User: The target is an ABM domain-containing protein from Sphingomonas: MTDTPTILIYAKYHIQPGDVEAFRDVALRMAHAARLRDGCVFLDVTEEVGAAGTFRLIEAWRDQAALSAHLSTPDFQSVFEEAGKLGIIDRQADAYSISGRATLDMPS

The starting minibinder, 92 residues long, is: QSLREEFLENLREAAAGLEPGKRRFFERFIEENKGLPLQELLDRAEEYVRRFKEKHGDKGAKNLRFLGMVKLSILDTRDAAARAAAASGASQ

Backbone model:
């Protein structure tokens, strides 16, 4: 049984230098909570090479019901509110409604 | 079930996570607008979330969920309506 995503979320965070270590911990816990949910196809947490304090969360969700259930959990809500206490200089997040997916051939 | 009915269900689900006062105000919005043509309903929902963010912000987890789920529901419903129009053979 293969989940096909219909929602892609791209979120980017710029974090105050003094809070980067704390945010890294929070971001990993947000990712862990999401990955446990039914309907999370994937969630990647990344730091930008050469730009300490720049983080991205890239998430794929099967449908709105799965995403809504995740966002309603105490685990997510607690960790999200903890992140909000940190020095977030800038945040952006977009959701994309996806009508299809094709796996591309990749050079070896 | 119609796109309108599915959209209204999504709005009610989004409302369920709001604090009681905010939930009651949004539920009243739903009741007052549920009979509108779908495009007008979508436009008014979009305006509601814009004003909600302006008034209450988007930093709390409950507000984030509400704003996100309504915005996604609007996006998906508009996309579904566009696909339905294309499938009916209405071409430009």
């Amino acid at each position: 049984m293969t989940d096909t995503p219909t929602i892609l979320i791209y979120a980017k965070y710029h974090i105050q230098p003094g809070d980067v270590e704390a945010f890294r911990d929070v971001a990993l816990r947000m990712a862990h909570a999401a990955r446990l949910r039914d309907g999370c196809v994937f969630l990647d947490v990344t730091e930008e090479v050469g730009a300490a304090g720049t983080f991205r969360l890239i998430e794929a969700w099967r449908d709105q019901a799965a995403l809504s259930a995740h966002l309603s959990t105490p685990d997510f809500q607690s960790v999200f509110e903890e992140a909000g206490k940190l020095g977030i200089i800038d945040r952006q997040a977009d959701a994309y409604s996806i009508s299809g997916r094709a796996t591309l051939d990749m050079p070896s | 079930q119609s796109l309108r009915e599915e959209f209204l269900e999504n709005l009610r689900e989004a409302a369920a996570g709001l604090e009681p006062g905010k939930r009651r105000f949004f539920e009243r919005f739903i009741e007052e607008n549920k009979g509108l043509p779908l495009q007008e309903l979508l436009d008014r929902a979009e305006e509601y979330v814009r004003r909600f963010k302006e008034k209450h912000g988007d930093k709390g987890a409950k507000n984030l969920r509400f704003l996100g789920m309504v915005k996604l529901s609007i996006l998906d419903t508009r996309d579904a309506a566009a696909r339905a129009a294309a499938a009916s053979g209405a071409s430009q």

Where do they meet?

Expert: The binder's fourth helix lies across a site that is part helix, part strand. The target's helices supply greasy Leu67, Leu71, Phe76 and Phe80 alongside polar Gln64, Ser68, Ser72, Gln77 and Glu81. Its strands add Thr6, Ile7, Ala95, Tyr96 and Ser97. All structures and outcomes here are computed, with no lab measurement behind them.

User: Binder Ala61, in that helix, rests against target Gln77 and Phe80. Does A61K gain or lose affinity?

Expert: It loses a great deal of predicted affinity, so alanine stays. This candidate has no reliable bound structure, but a long, charged side chain may simply not fit here.

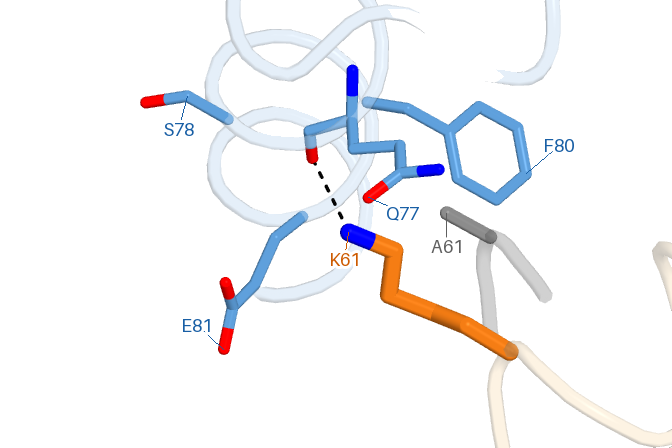
A61K near target Gln77, Phe80 and Glu81, with the old side chain gray, the new one orange and target residues blue. In every panel, a dashed line is a polar contact in that particular model; some don't hold up in repeat predictions, and the text doesn't count them.

User: Binder Gly68, also in the fourth helix, makes no consistent target contact. Should I expect G68A to boost binding?

Expert: Yes, a boost is predicted, making this the best design so far. The added methyl only grazes target Leu71, so the benefit may come from alanine steadying the helix.

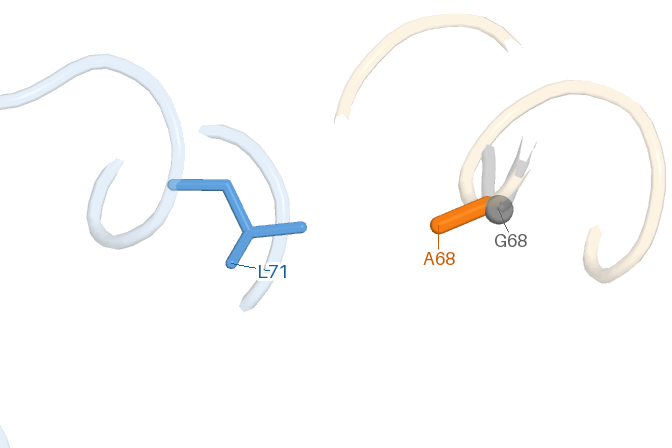
G68A beside target Leu71.

User: In that design, binder Met69 leans on target Ser68. Does M69Y make the binder stick better?

Expert: No, predicted binding is worse. Tyrosine touches target Gln64 and Ser68, with a backbone hydrogen bond to the former, but binder Arg65 stops packing against target Ser72. The rigid ring may disturb its neighbors.

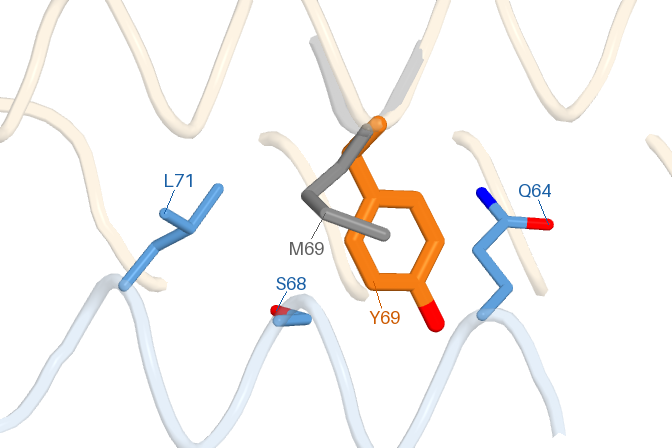
M69Y with target Gln64, Ser68 and Leu71.

User: Binder Ala61 now touches target Gln77 and Glu81, with a backbone hydrogen bond to the latter. Up, down or flat after A61P?

Expert: Flat, by prediction, so alanine remains. Proline lacks a backbone NH and loses that bond, but adds contact with target Phe80, which may compensate.

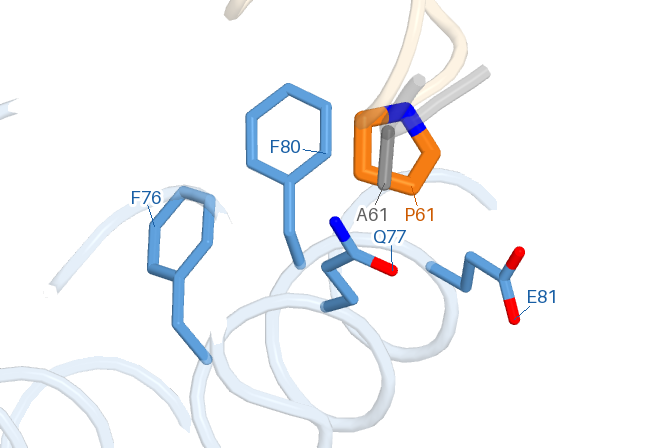
A61P with target Gln77, Phe80 and Glu81.

User: Farther along the helix, binder Asp76 hydrogen-bonds to target Ser97. After D76Y, how well does it bind?

Expert: About as well as before in the predictions, so the substitution is not kept. Tyrosine gives up the bond and only brushes target Gln64, suggesting that the bond is dispensable.

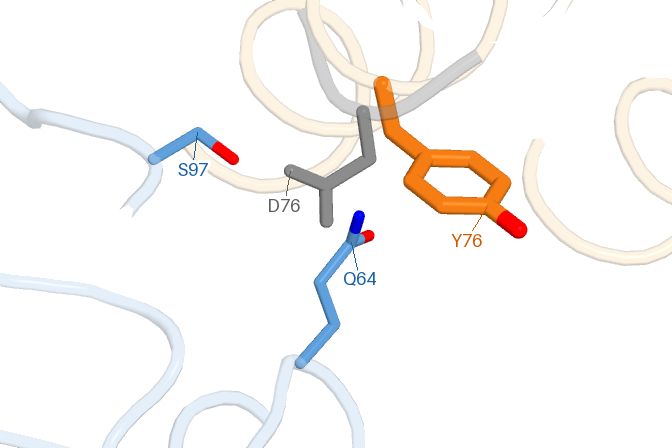
D76Y with target Gln64 and Ser97.

User: Back to binder Met69, against target Ser68. Tell me whether M69E gains or loses affinity.

Expert: Predicted affinity falls sharply. Glutamate hydrogen-bonds to target Ser68 and makes a backbone bond to target Gln64. Among other shifts, binder Arg65 loses its bond to target Ser68, and binder Asp79 replaces Asp76 as the partner of target Ser97. Partly burying a charge probably costs more than the new bonds repay.

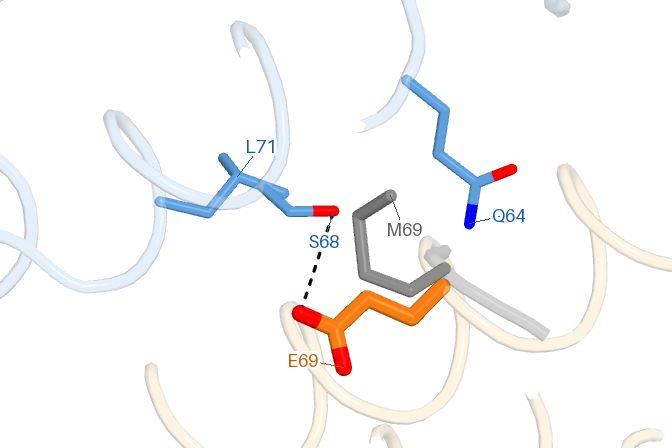
M69E with target Gln64, Ser68 and Leu71.

User: Should I expect a boost from D76M, replacing the binder aspartate bonded to target Ser97?

Expert: Yes, one is predicted, and D76M joins G68A. Methionine packs against target Ser97, which bonds to binder Asp79 instead, while target Ala95 trades binder Leu72 for Leu75. A flexible, nonpolar chain may settle onto the strand better than aspartate or tyrosine.

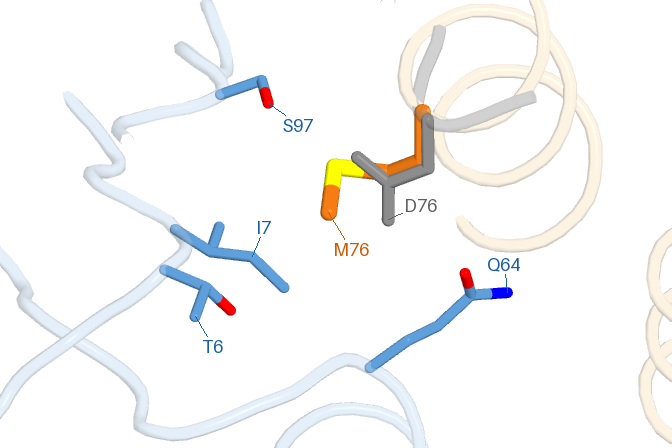
D76M with target Ile7, Gln64 and Ser97.

User: Binder Arg65 hydrogen-bonds to target Ser68 and Ser72 and touches target Leu71. Binder Leu75 covers target Ala95, Tyr96 and Ser97. Does R65V+L75K improve binding?

Expert: No, modelled binding stays roughly where it was, and neither is kept. Valine meets target Leu71 and Gln77, while lysine retains target Ala95 and Tyr96. The serine bonds and some packing elsewhere disappear, so the contacts don't explain the tie.

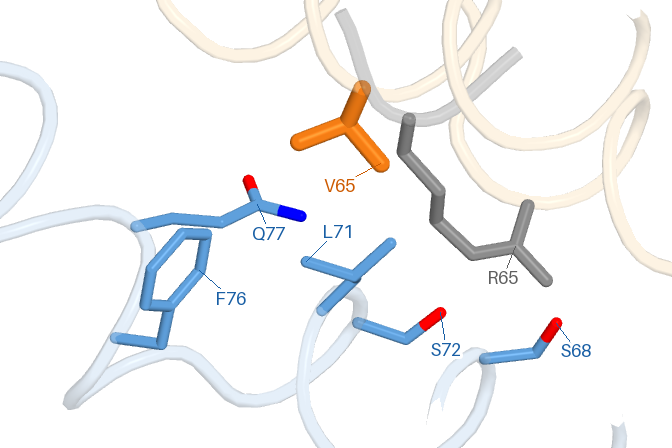
R65V with target Ser68, Leu71, Ser72 and Gln77.

User: Binder Leu72 sits mid-helix against target Ile7 and Gln64. Up, down or flat after L72F?

Expert: Far down, by prediction. Phenylalanine reaches target Ile9, Gln64, Leu67 and Ala95, but leaves target Ile7. Despite touching more residues, the ring may be too bulky for the helix to seat properly.

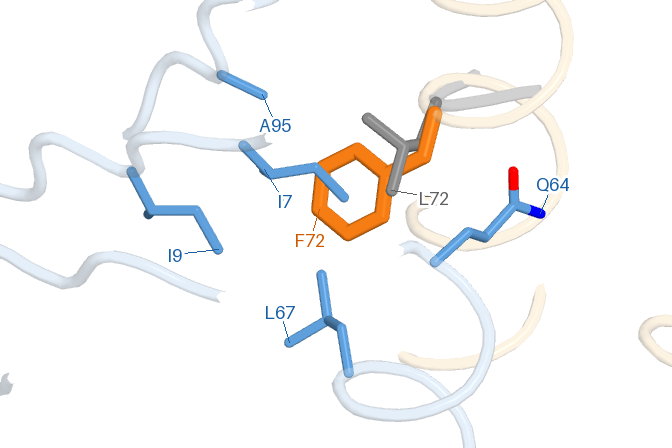
L72F with target Ile7, Ile9, Gln64, Leu67 and Ala95.

User: Binder Arg65 still bonds to target Ser68 and Ser72, and binder Met76 rests on target Ser97. How well does R65N+M76F bind?

Expert: Much less well, the predictions say. Asparagine keeps only target Leu71, while phenylalanine touches target Ile7, Gln64 and Ser97. Binder Leu64 and Leu72 lose packing, though binder Arg83 gains a bond to target Ser99. Either substitution, or both, could be responsible.

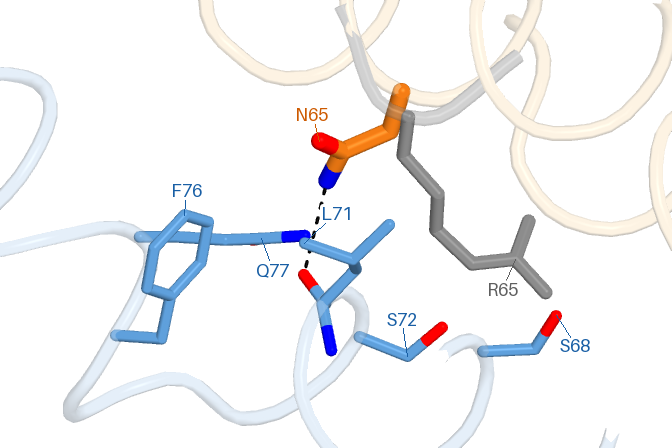
R65N with target Ser68, Leu71 and Ser72.

User: Binder Leu64 lies against target Phe76 and Phe80. Does L64F gain or lose affinity?

Expert: It gains a lot of predicted affinity and becomes the best design so far. The ring keeps both partners and adds target Leu71, while binder Met76 picks up target Gln64. A larger aromatic face probably fills this hydrophobic patch more completely.

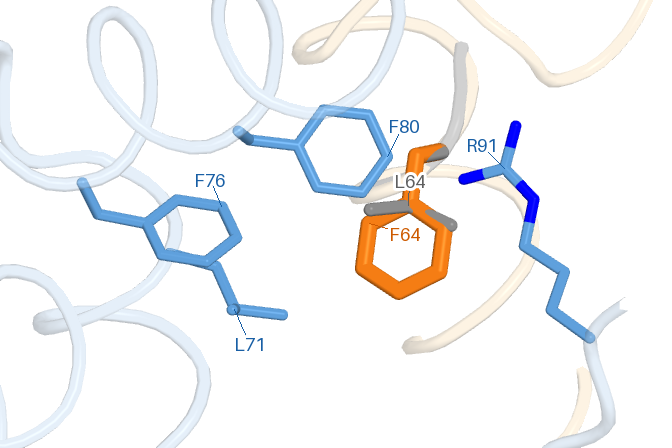
L64F with target Leu71, Phe76 and Phe80.

User: Binder Gly60, in a loop, skims target Phe80 and Glu81, and binder Leu72 still meets target Ile7 and Gln64. Should I expect G60E+L72V to boost binding?

Expert: Yes, a boost is expected, and both carry forward. Glutamate skims the same residues, and valine keeps only target Gln64. The contacts offer no clear reason. A smaller side chain might ease crowding, but neither substitution can be credited alone.

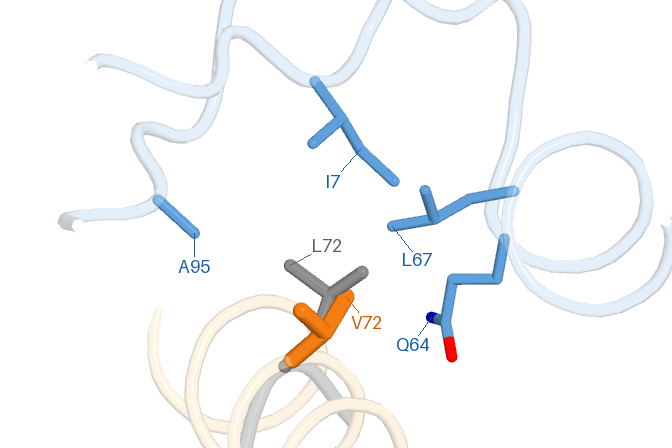
L72V with target Ile7, Gln64, Leu67 and Ala95.

User: Binder Ala61 still contacts target Gln77 and Glu81. Does A61P make this newer design stick better?

Expert: No, predicted binding hardly moves, so alanine stays. Proline again exchanges the backbone bond to target Glu81 for contact with target Phe80. Its compact ring is probably tolerated because it sits at the start of the helix.

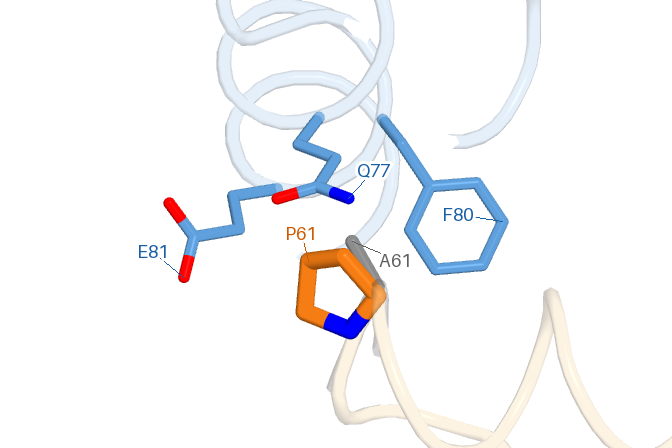
A61P beside target Gln77, Phe80 and Glu81.

User: Binder Ser73 hydrogen-bonds to target Gln64. Up, down or flat after S73Y?

Expert: Flat in the predictions, so serine remains. Tyrosine packs against target Gln64 without the bond, binder Val72 and Met76 lose touch with that glutamine, and binder Arg65 loses its bond to target Ser68's backbone. The new packing may offset those losses.

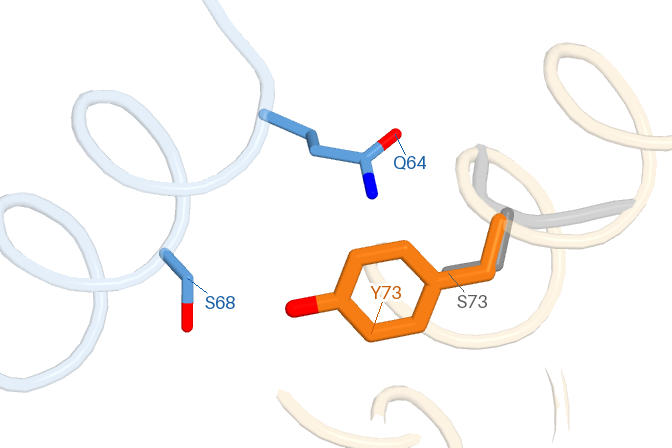
S73Y with target Gln64 and Ser68.

User: A61L+S73Q replaces the binder alanine beside target Gln77 and Glu81, and the serine bonded to target Gln64. How well does this candidate bind?

Expert: Less well, by prediction. Leucine contacts target Phe76, Gln77 and Phe80, and the new glutamine touches target Gln64. Both positions lose their hydrogen bonds, and binder Phe64 loses target Leu71, among other losses. Leucine may crowd the aromatic patch, though its effect is not isolated.

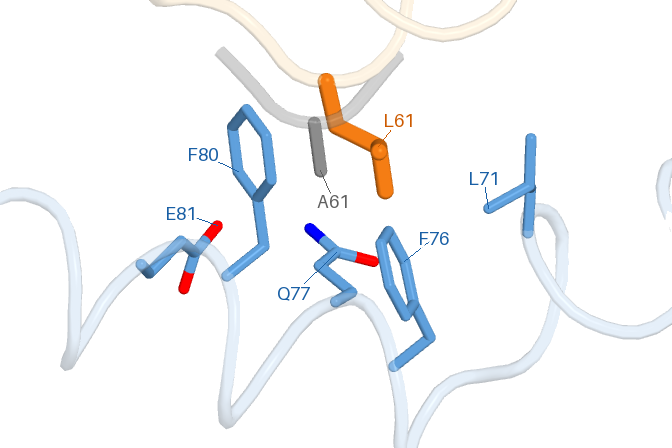
A61L with target Phe76, Gln77, Phe80 and Glu81.

User: Binder Lys62, early in the helix, only grazes target Gln77. Tell me whether K62Y gains or loses affinity.

Expert: Neither; computed affinity is essentially unchanged, and lysine stays. Tyrosine packs against target Gln77 and hydrogen-bonds to it, but binder Ala61 loses its backbone bond to target Glu81, perhaps an even trade.

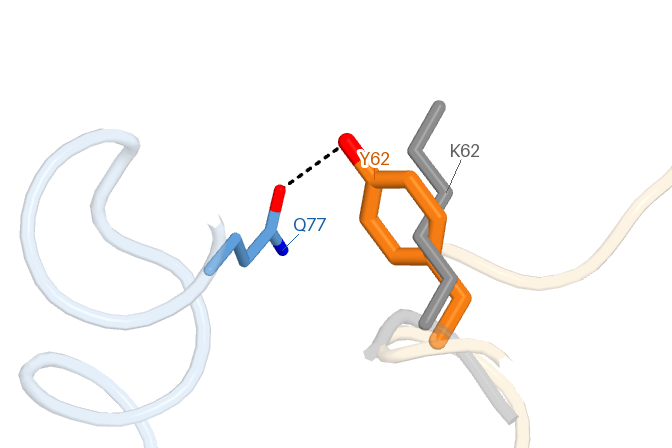
K62Y beside target Gln77.

User: Binder Leu75 spans target Ala95, Tyr96 and Ser97. Should I expect a boost from L75T?

Expert: No, expect no real change, so leucine is retained. Threonine makes only glancing contact with target Ala95, which suggests that leucine's packing on this strand contributes little.

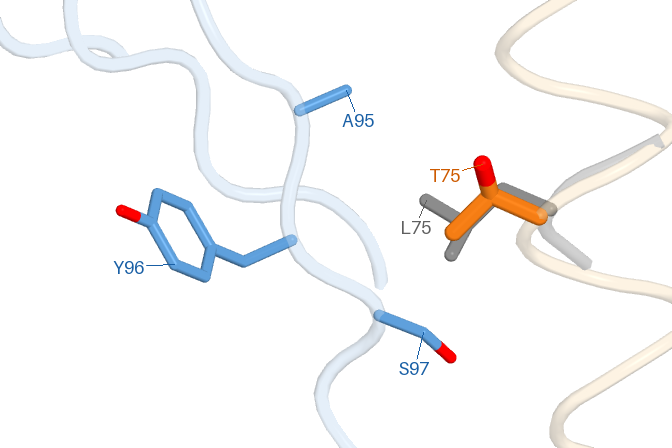
L75T with target Ala95, Tyr96 and Ser97.

User: Binder Arg65 bonds to target Ser68 and Ser72 while lying against target Leu71. Does R65K make the binder stick better?

Expert: No, predicted binding stays about level, and arginine remains. Lysine keeps the contact with target Leu71 and the bond to target Ser72, so the bonds to target Ser68 appear optional.

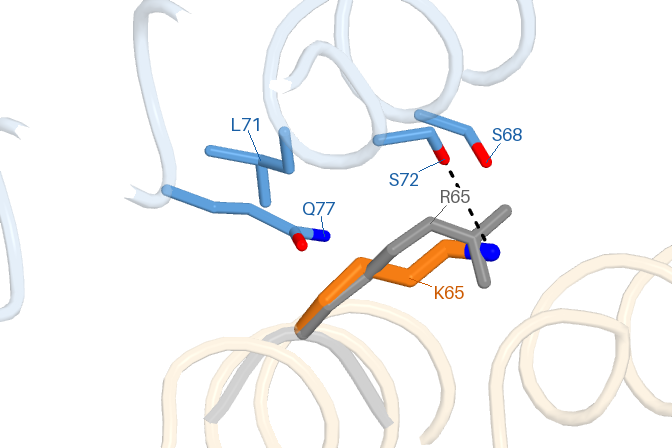
R65K with target Ser68, Leu71 and Ser72.

User: Which design is best overall?

Expert: The one carrying G60E+L64F+G68A+L72V+D76M, predicted to bind far better than the start: QSLREEFLENLREAAAGLEPGKRRFFERFIEENKGLPLQELLDRAEEYVRRFKEKHGDKEAKNFRFLAMVKVSILMTRDAAARAAAASGASQ

Its interface is confidently modelled. The fourth helix dominates, while binder Asn10 and Glu13, in the first helix, hydrogen-bond to target Gln64 and Ser68 respectively.

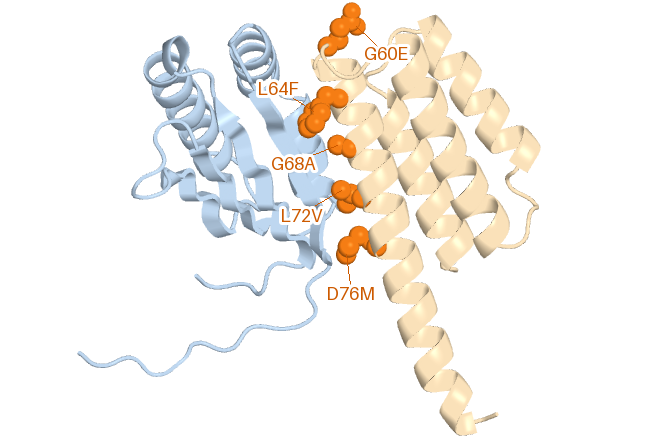
The final complex, with the target pale blue, the binder pale orange and side chains that differ from the start as orange spheres.

User: What does this target want from a binder?

Expert: The predictions most clearly favor phenylalanine at binder position 64, against target Leu71, Phe76 and Phe80. Along the same binder helix, they favor a compact residue at 61, alanine over glycine at 68, and flexible, nonpolar methionines at 69 and 76, facing the target's helix and strands respectively. Position 72 suits a modest aliphatic side chain, though valine's advantage is seen only together with G60E.

Binder positions 62, 65, 73 and 75 tolerate some change, and extra hydrogen bonds are no guarantee of better predicted binding. The substitutions to avoid are lysine at 61, glutamate or tyrosine at 69, phenylalanine at 72, and the pairs R65N+M76F and A61L+S73Q.